# Side-chain replacements in a minibinder against cytokinin riboside 5'-monophosphate phosphoribohydrolase

The target was cytokinin riboside 5'-monophosphate phosphoribohydrolase from Planctomycetota.

Target sequence: MASICVFCGSRSGSDAIHVGAATALGRILALRGDTLIYGGGSTGLMGAIADEMLRHGADVVGVIPEALANVELMHTGVSDMRVVPNMHVRKATMHELADAYIALPGGFGTMEELFEVLCWAQLKFHAAPIAVLNPDGYYDGLITLINSMISEQFLDPVYRRLLTAASSADELEAWLHAQFAPSEEIP

Starting binder sequence: SERLERARRRRRVKFQAKQLLLKLYVDDKLSGEEALRRALQYIKEQGVDDPPMVNNIKAYERQVVALQQ

Backbone model:
Amino acid sequence: MASICVFCGSRSGSDAIHVGAATALGRILALRGDTLIYGGGSTGLMGAIADEMLRHGADVVGVIPEALANVELMHTGVSDMRVVPNMHVRKATMHELADAYIALPGGFGTMEELFEVLCWAQLKFHAAPIAVLNPDGYYDGLITLINSMISEQFLDPVYRRLLTAASSADELEAWLHAQFAPSEEIP
Amino acid sequence: SERLERARRRRRVKFQAKQLLLKLYVDDKLSGEEALRRALQYIKEQGVDDPPMVNNIKAYERQVVALQQ
């Protein structure tokens, strides 16, 4: 059981595969007994994953800035909704709650959140695992850019391992099990 | 509600234990084993050392040690 922080778009995207990916992840987290930590909105992929979690009776924590409650249509079904004063406190609160980070498809806001936690891991401010769910190649351009950062010597190759890319919800389930499997007793 | 407040406290203690583990390993240069022992002692003192919590903190120790690789 772990608290999984999910970054994703407030829109559904142009293809049903994205909503399907969000719903599949929600089912996996719920059946694992995980808690969803997310942005608190009810629209797009945010709504899709939160609704699936709630359908299974799973725990959901939403974190939404006061100024965005109307814009992102704050989810009324989430019992642990954290209304916070601004985006800085939103990200800090989500960081405090997270055992792992997963980014679903999204736009600039999703990318900003993803790169913040990658940067924090690079700086050793946390060690929580980080992944993207890459349905139908949505994040192929992101992976290409990261490889360019390495080849142009702006990013040390050792930090490539900070980000896992899963091509399906099933791959991401296997990754979650590996990250949180009970350890053997330490000699 | 009581359930909500208990869950919030539990999550806060988990975060504090992880921050302690990270500081001991990264900043204070203790071994992963010693940093883990100290973090597990902290959650025990806070009364939240049930098996799922212990497993979560142990997983974090592996993740912290891997960060140095």

All structures and outcomes were predicted by calculation, and none was measured experimentally.

## Mutant 1

Replacing binder Arg3 with Glu and Lys14 with Gly was strongly disfavored by the calculation, so the starting design remained the template. In its first helix, Arg3 formed a salt bridge with target Asp59, while Lys14 paired with target Asp99 and hydrogen-bonded to target Ser3. The mutant could not be placed reliably on the target. Charge reversal near Asp59, loss of the lysine and the tendency of glycine to destabilize helices may all have contributed.

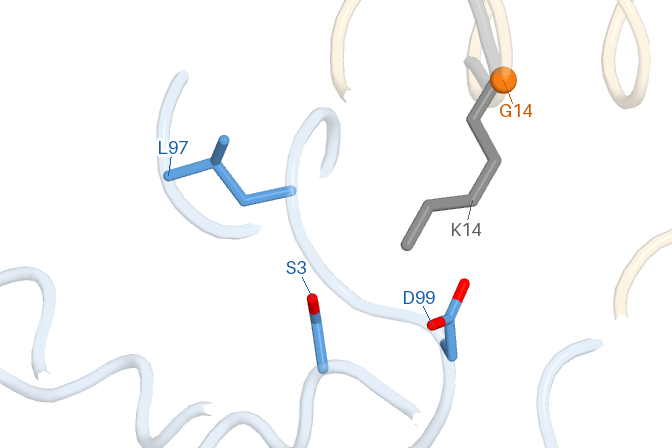
Lys14 to Gly, overlaid on the template pose near target Ser3 and Asp99, with the old side chain gray, the new residue orange and target residues blue. Here and below, any dashes link polar atoms that lie close in one sampled model; a bond that most other predictions lack is treated as absent in the text.

## Mutant 2

Binder Lys18 to Asn with Leu67 to Thr was strongly disfavored. Lys18 had supplied another salt bridge to target Asp99, and Leu67, in the third helix, had rested against target Lys124 and Ala127. No dependable binding mode emerged. Asparagine lacks the charge of lysine and threonine offers less nonpolar surface than leucine, so either contact could have suffered.

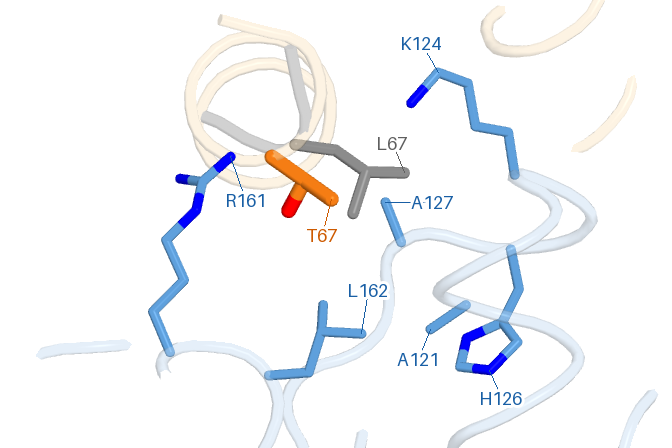
Leu67 to Thr, overlaid on the template pose near target Lys124, Ala127 and Arg161.

## Mutant 3

The calculation weighed heavily against binder Asn56 to Lys with Gln63 to Ile. In the template's third helix, Asn56 hydrogen-bonded to target Asp99, while Gln63 lay against target Ala127 and Pro129 and bonded to the backbone of target Gln179. The mutant's position was uncertain. An isoleucine side chain cannot make that backbone bond, although the lysine may have been equally responsible.

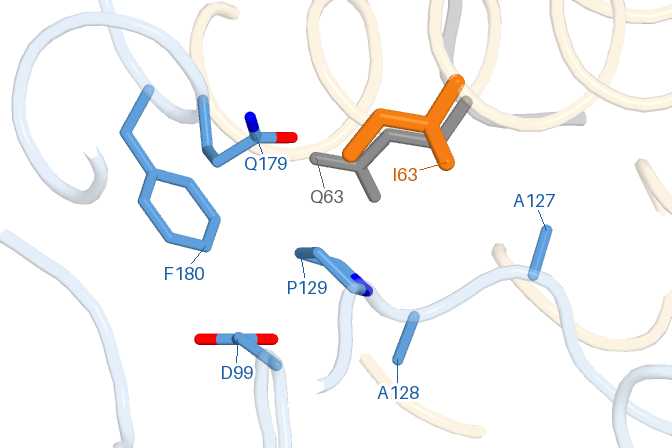
Gln63 to Ile, superimposed on the template pose beside target Ala127, Pro129 and Gln179.

## Mutant 4

Binder Lys14 to Tyr with Arg62 to His was strongly disfavored by the calculation. Tyr14 touched and hydrogen-bonded to target Asp99 but replaced neither the salt bridge nor the bond to target Ser3. Arg62 had bonded to target Ser183 and the backbone of target Ala181, whereas the shorter histidine made no lasting contact. Binder Asn56 also lost its bond to Asp99. New contacts from binder Lys18 to target Ala98 and binder Lys58 to Ser183 apparently did not compensate.

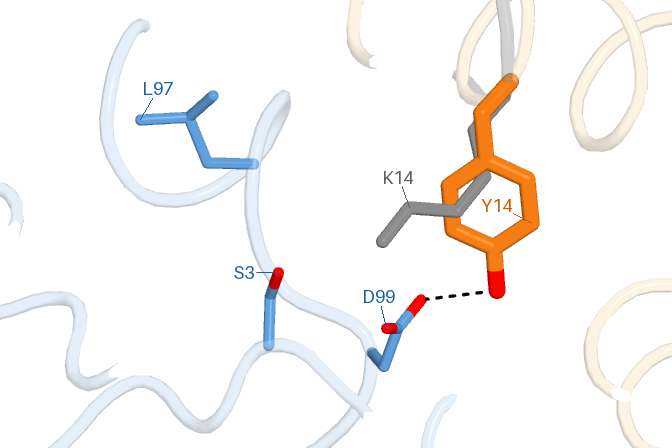
Lys14 to Tyr beside target Ser3, Leu97 and Asp99.

## Mutant 5

Replacing binder Gln63 with Val and Gln69 with Asp was also heavily disfavored, and the complex could not be modelled with confidence. Valine, like isoleucine, removed the amide that could bond to the target Gln179 backbone. The terminal Gln69 had only grazed target Val158 and Arg161, which made position 63 the likelier cause without proving it.

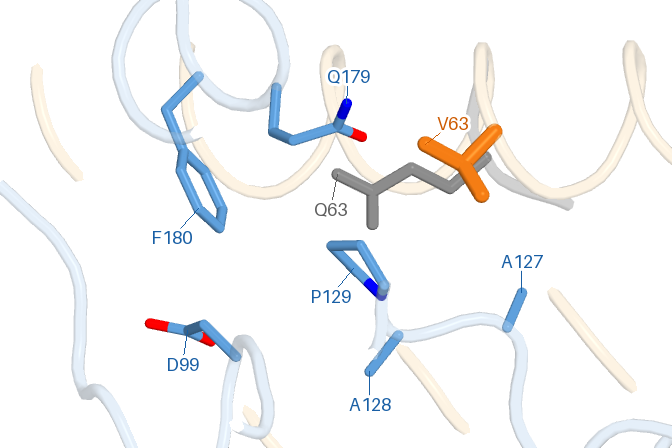
Gln63 to Val, overlaid on the template pose near target Ala127, Pro129 and Gln179.

## Mutant 6

Binder Leu4 to Phe with Lys58 to Arg was disfavored, though by a more moderate margin. Leu4, early in the first helix, had leaned on target Asp80, and Lys58, in the third, had brushed target Ser183. Neither new residue held a contact. Binder Lys14 also lost its bond to target Ser3 and its close fit against target Asp99, suggesting a disturbance that spread beyond the replaced residues.

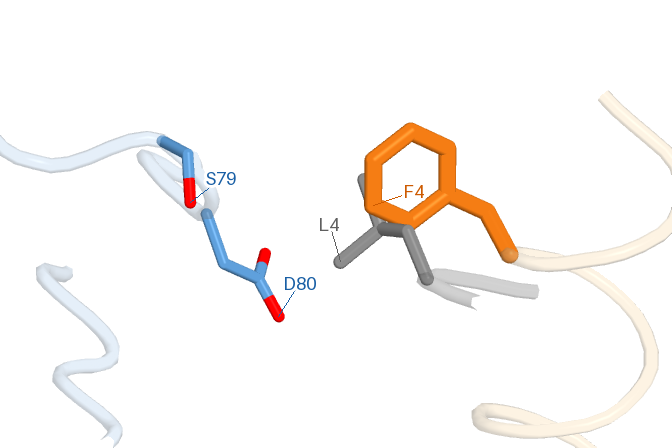
Leu4 to Phe next to target Ser79 and Asp80.

## Mutant 7

The calculation strongly disfavored binder Arg11 to Phe with Lys58 to Arg. Arg11, in the first helix, had formed a salt bridge with target Asp80 and touched target Leu97, while lying close to the like charge of target Arg82. Phenylalanine would remove both the attraction and the repulsion. With no reliable model of the complex, its effect could not be separated from that of Arg58.

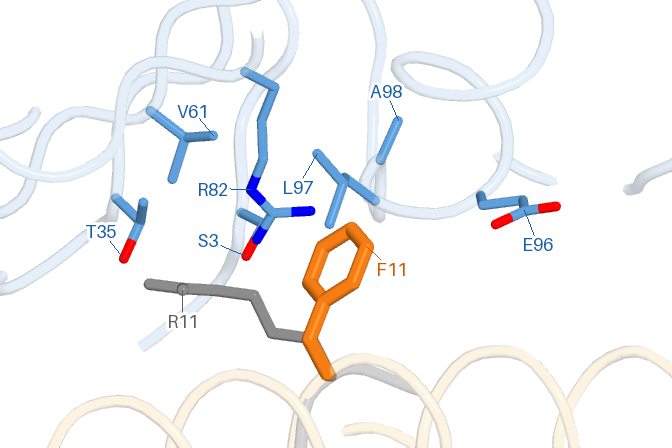
Arg11 to Phe, superimposed on the template pose near target Val61, Arg82 and Leu97.

## Mutant 8

Binder Ala66 to Gln with Gln69 to Met was disfavored by a wide margin, leaving no well-defined binding mode. Ala66 had hydrogen-bonded to target Arg161 through its backbone, and Gln69 had made only glancing contacts. Since glutamine has the same backbone groups as alanine, the old contacts offered no clear explanation.

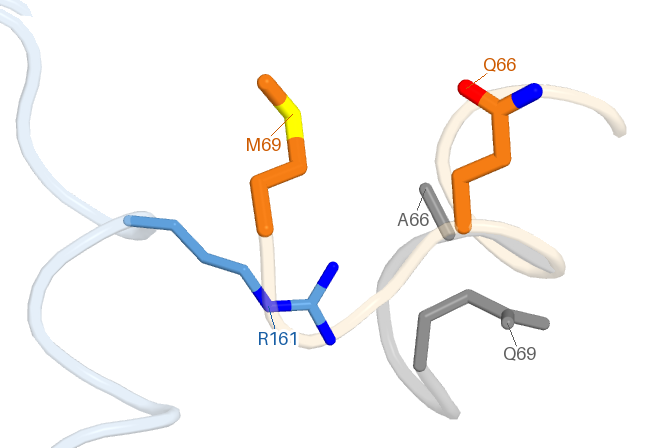
Ala66 to Gln and Gln69 to Met, overlaid on the template pose beside target Arg161.

## Mutant 9

Binder Gln63 to Arg with Gln68 to Asn was favored by the calculation. Arg63 kept the contacts with target Ala127 and Pro129, added Ala128, and bonded to the backbone of Ala127 in place of that of Gln179. Arginine plausibly suited this loop because its aliphatic stem can cover small nonpolar residues while its tip donates hydrogen bonds to carbonyls. Asn68 hydrogen-bonded to target Lys124, which Gln68 had simply rested against.

Nearby, binder Leu67 left Lys124 and settled against target Arg161 and Leu162. The bonds from binder Lys14 to target Ser3 and binder Arg62 to target Ser183 were lost. Neither replacement was tested alone, and both were carried forward in the new template.

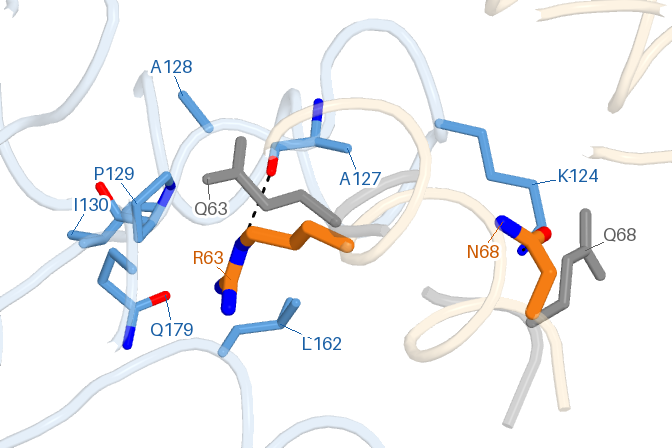
Gln63 to Arg and Gln68 to Asn with target Lys124, Ala127, Ala128 and Pro129.

## Mutant 10

On the new template, binder Phe15 to Met with Asn55 to Lys was strongly disfavored. Phe15, in the first helix, had covered target His95 and Glu96; methionine touched Glu96 and Leu97 instead. Asn55, in the third helix, had bonded to the backbone of target Phe180, whereas lysine merely lay against target Ala181 and Pro182. Binder Arg8 also lost its close fit with target Arg82. The loss of the ring or the backbone bond may have outweighed the gains, which included a restored bond from binder Lys14 to target Ser3.

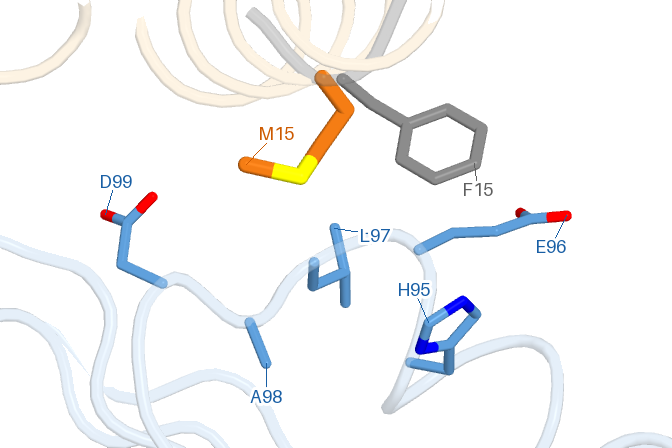
Phe15 to Met beside target His95, Glu96 and Leu97.

## Mutant 11

The calculation went firmly against binder Arg8 to Leu with Tyr60 to His. Leu8, in the first helix, gave up the salt bridge to target Asp80 and only skimmed target Arg82. Tyr60, in the third helix, had rested on target Ala127 and bonded to its backbone, but histidine scarcely reached it. Relief of the repulsion between Arg8 and Arg82 seemingly could not pay for these losses.

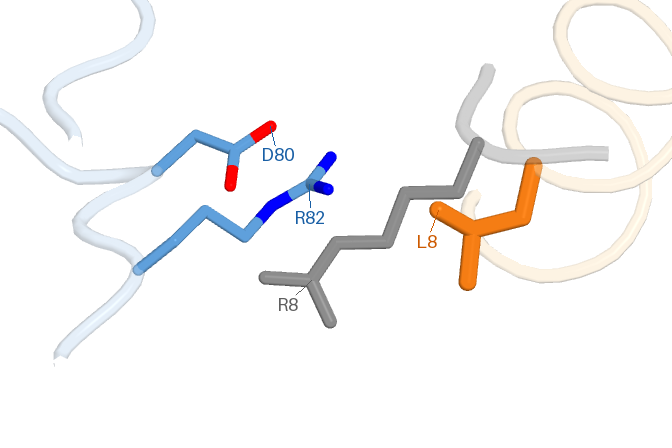
Arg8 to Leu near target Asp80 and Arg82.

## Mutant 12

Binder Arg8 to Trp with Arg63 to Thr was heavily disfavored, and its placement on the target was unresolved. Tryptophan could not preserve the salt bridge to target Asp80. Threonine, although polar, was probably too short to span target Ala127 to Pro129 as arginine had.

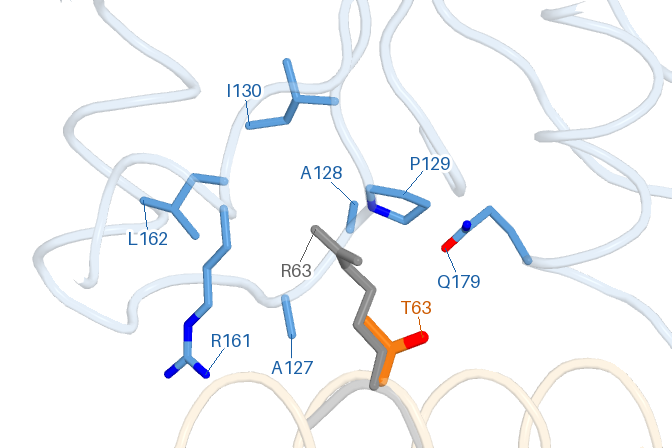
Arg63 to Thr, overlaid on the template pose near target Ala127, Ala128 and Pro129.

## Mutant 13

Replacing binder Pro52 with Asp and Asn56 with Met was strongly disfavored by the calculation. Position 52, in the third helix, lightly touched target Met1 both before and after. Met56 exchanged the hydrogen bond to target Asp99 for nonpolar contact with target Ala2, Asp99 and Phe180, and binder Ala59 lost contact with Phe180. Despite added contacts from binder Lys18 and Asn68, covering a carboxylate without bonding to it may have been costly.

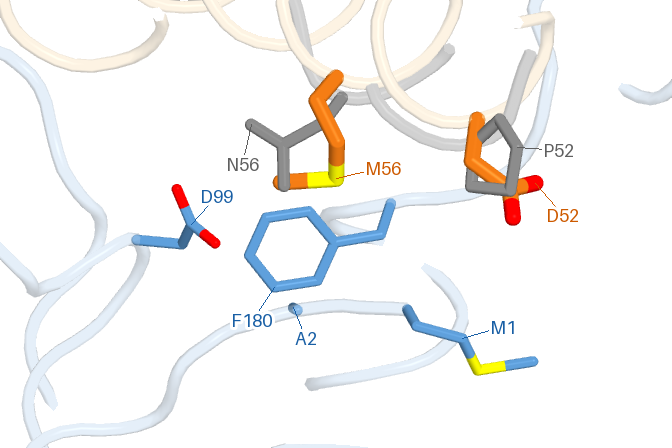
Asn56 to Met and Pro52 to Asp with target Met1, Ala2, Asp99 and Phe180.

## Mutant 14

Binder Tyr60 to Gln with Arg63 to Phe was strongly disfavored and yielded no trustworthy complex. Both original residues had touched target Ala127 and bonded to its backbone. Glutamine lacks the reach of tyrosine and phenylalanine has no side-chain donor, so the loop may have lost both partners at once.

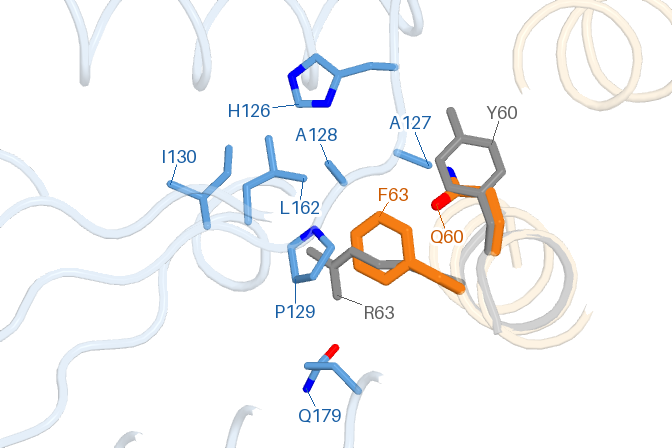
Tyr60 to Gln and Arg63 to Phe, superimposed on the template pose around target Ala127 and Pro129.

## Mutant 15

The calculation disfavored binder Phe15 to Leu with Ala59 to Leu by a large margin. Phe15 had lain over target His95 and Glu96, and Ala59, in the third helix, against target Phe180. No convincing binding mode was found. Leucine may have been too bulky at position 59, a poor substitute for the flat ring at position 15, or both.

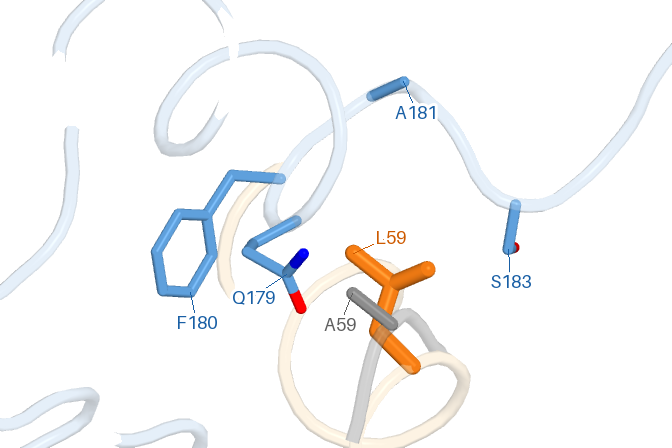
Ala59 to Leu near target Gln179, Phe180 and Ala181.

## Mutant 16

Binder Asn56 to Ser with Asn68 to Ser was strongly disfavored. The asparagines had hydrogen-bonded to target Asp99 and Lys124, respectively, and the serines made only faint contact. Binder Leu67 also drew away from target Arg161, although binder Arg11 gained a bond to target Thr35. Polarity alone appeared insufficient without the length to reach a partner.

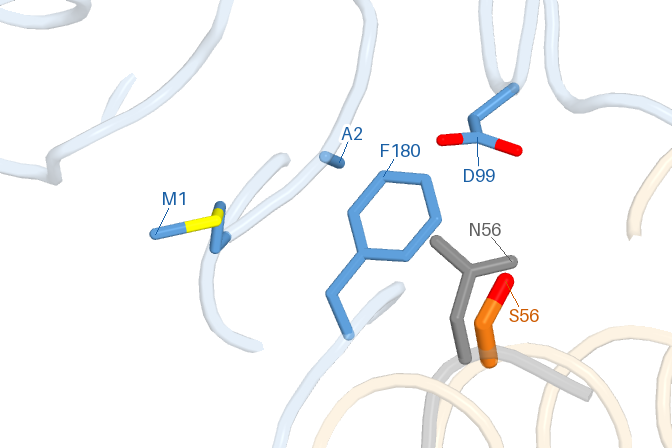
Asn56 to Ser beside target Ala2, Asp99 and Phe180.

## Mutant 17

Binder Arg11 to Phe with Glu33 to Arg was favored by the calculation, and both replacements were retained. Phe11 gave up the salt bridge to target Asp80, escaped the like charge of target Arg82, and nestled against target Ser3, Ile37, Val61 and Leu97. This largely hydrophobic patch plausibly suited an aromatic ring. Binder Lys14 regained its bond to Ser3, and binder Lys18 and Asn56 bonded to the backbones of target Ala98 and Met1, respectively. Binder Arg63 lost contact with target Ala128.

Position 33, in the second helix, had no persistent target contact in either form, but an indirect effect could not be excluded. Phe11 had also been present in the strongly disfavored mutant 7, with a different partner replacement and the earlier template, so any benefit appeared to depend on context.

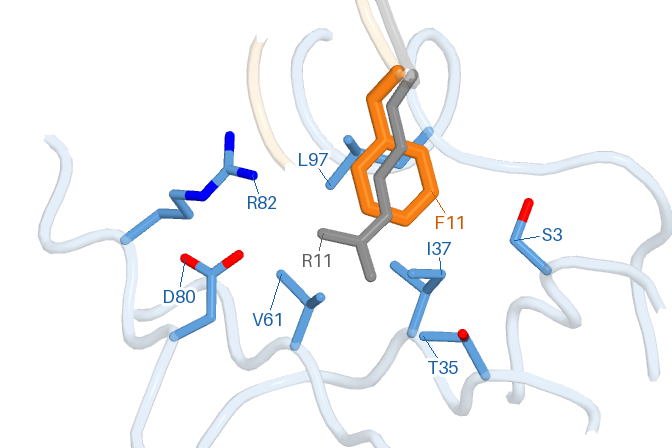
Arg11 to Phe among target Ser3, Ile37, Val61 and Leu97.

## The resulting design

Mutant 17 was the best design overall. It carried Arg11 to Phe, Glu33 to Arg, Gln63 to Arg and Gln68 to Asn, had a confidently predicted interface, and was strongly favored over the starting design.

Final binder sequence: SERLERARRRFRVKFQAKQLLLKLYVDDKLSGREALRRALQYIKEQGVDDPPMVNNIKAYERRVVALNQ

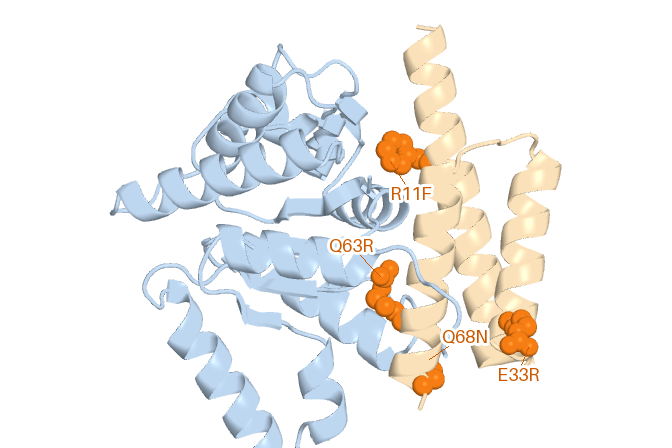
The final complex, with the target pale blue, the binder pale orange and the side chains that differ from the start shown as orange spheres.

## What the predictions favored for this target

The binder's first and third helices carried the modelled interface. Because every mutant contained two replacements, preferences at individual positions remained inferences.

In the first helix, the predictions favored basic residues facing target aspartates: Arg8 for Asp80, and Lys14 and Lys18 for Asp99. Between them, binder Phe11 covered target Ile37, Val61 and Leu97, at least in the final background, and binder Phe15 lay against target Glu96.

In the third helix, they favored hydrogen-bonding side chains of sufficient reach. Binder Tyr60 and Arg63 engaged the backbone of target Ala127, with Arg63 also reaching that of Gln179 in the final model. Binder Asn55 and Arg62 bonded to the backbones of target Phe180 and Ala181, and binder Asn56 and Asn68 to target Asp99 and Lys124. The small binder Ala59 fitted against target Phe180, and binder Leu67 against target Ala127, Arg161 and Leu162.

The predictions argued against removing the charges facing Asp99 or the one at binder position 8, shortening the hydrogen-bonding side chains, enlarging Ala59, and placing nonpolar or β-branched residues at binder position 63.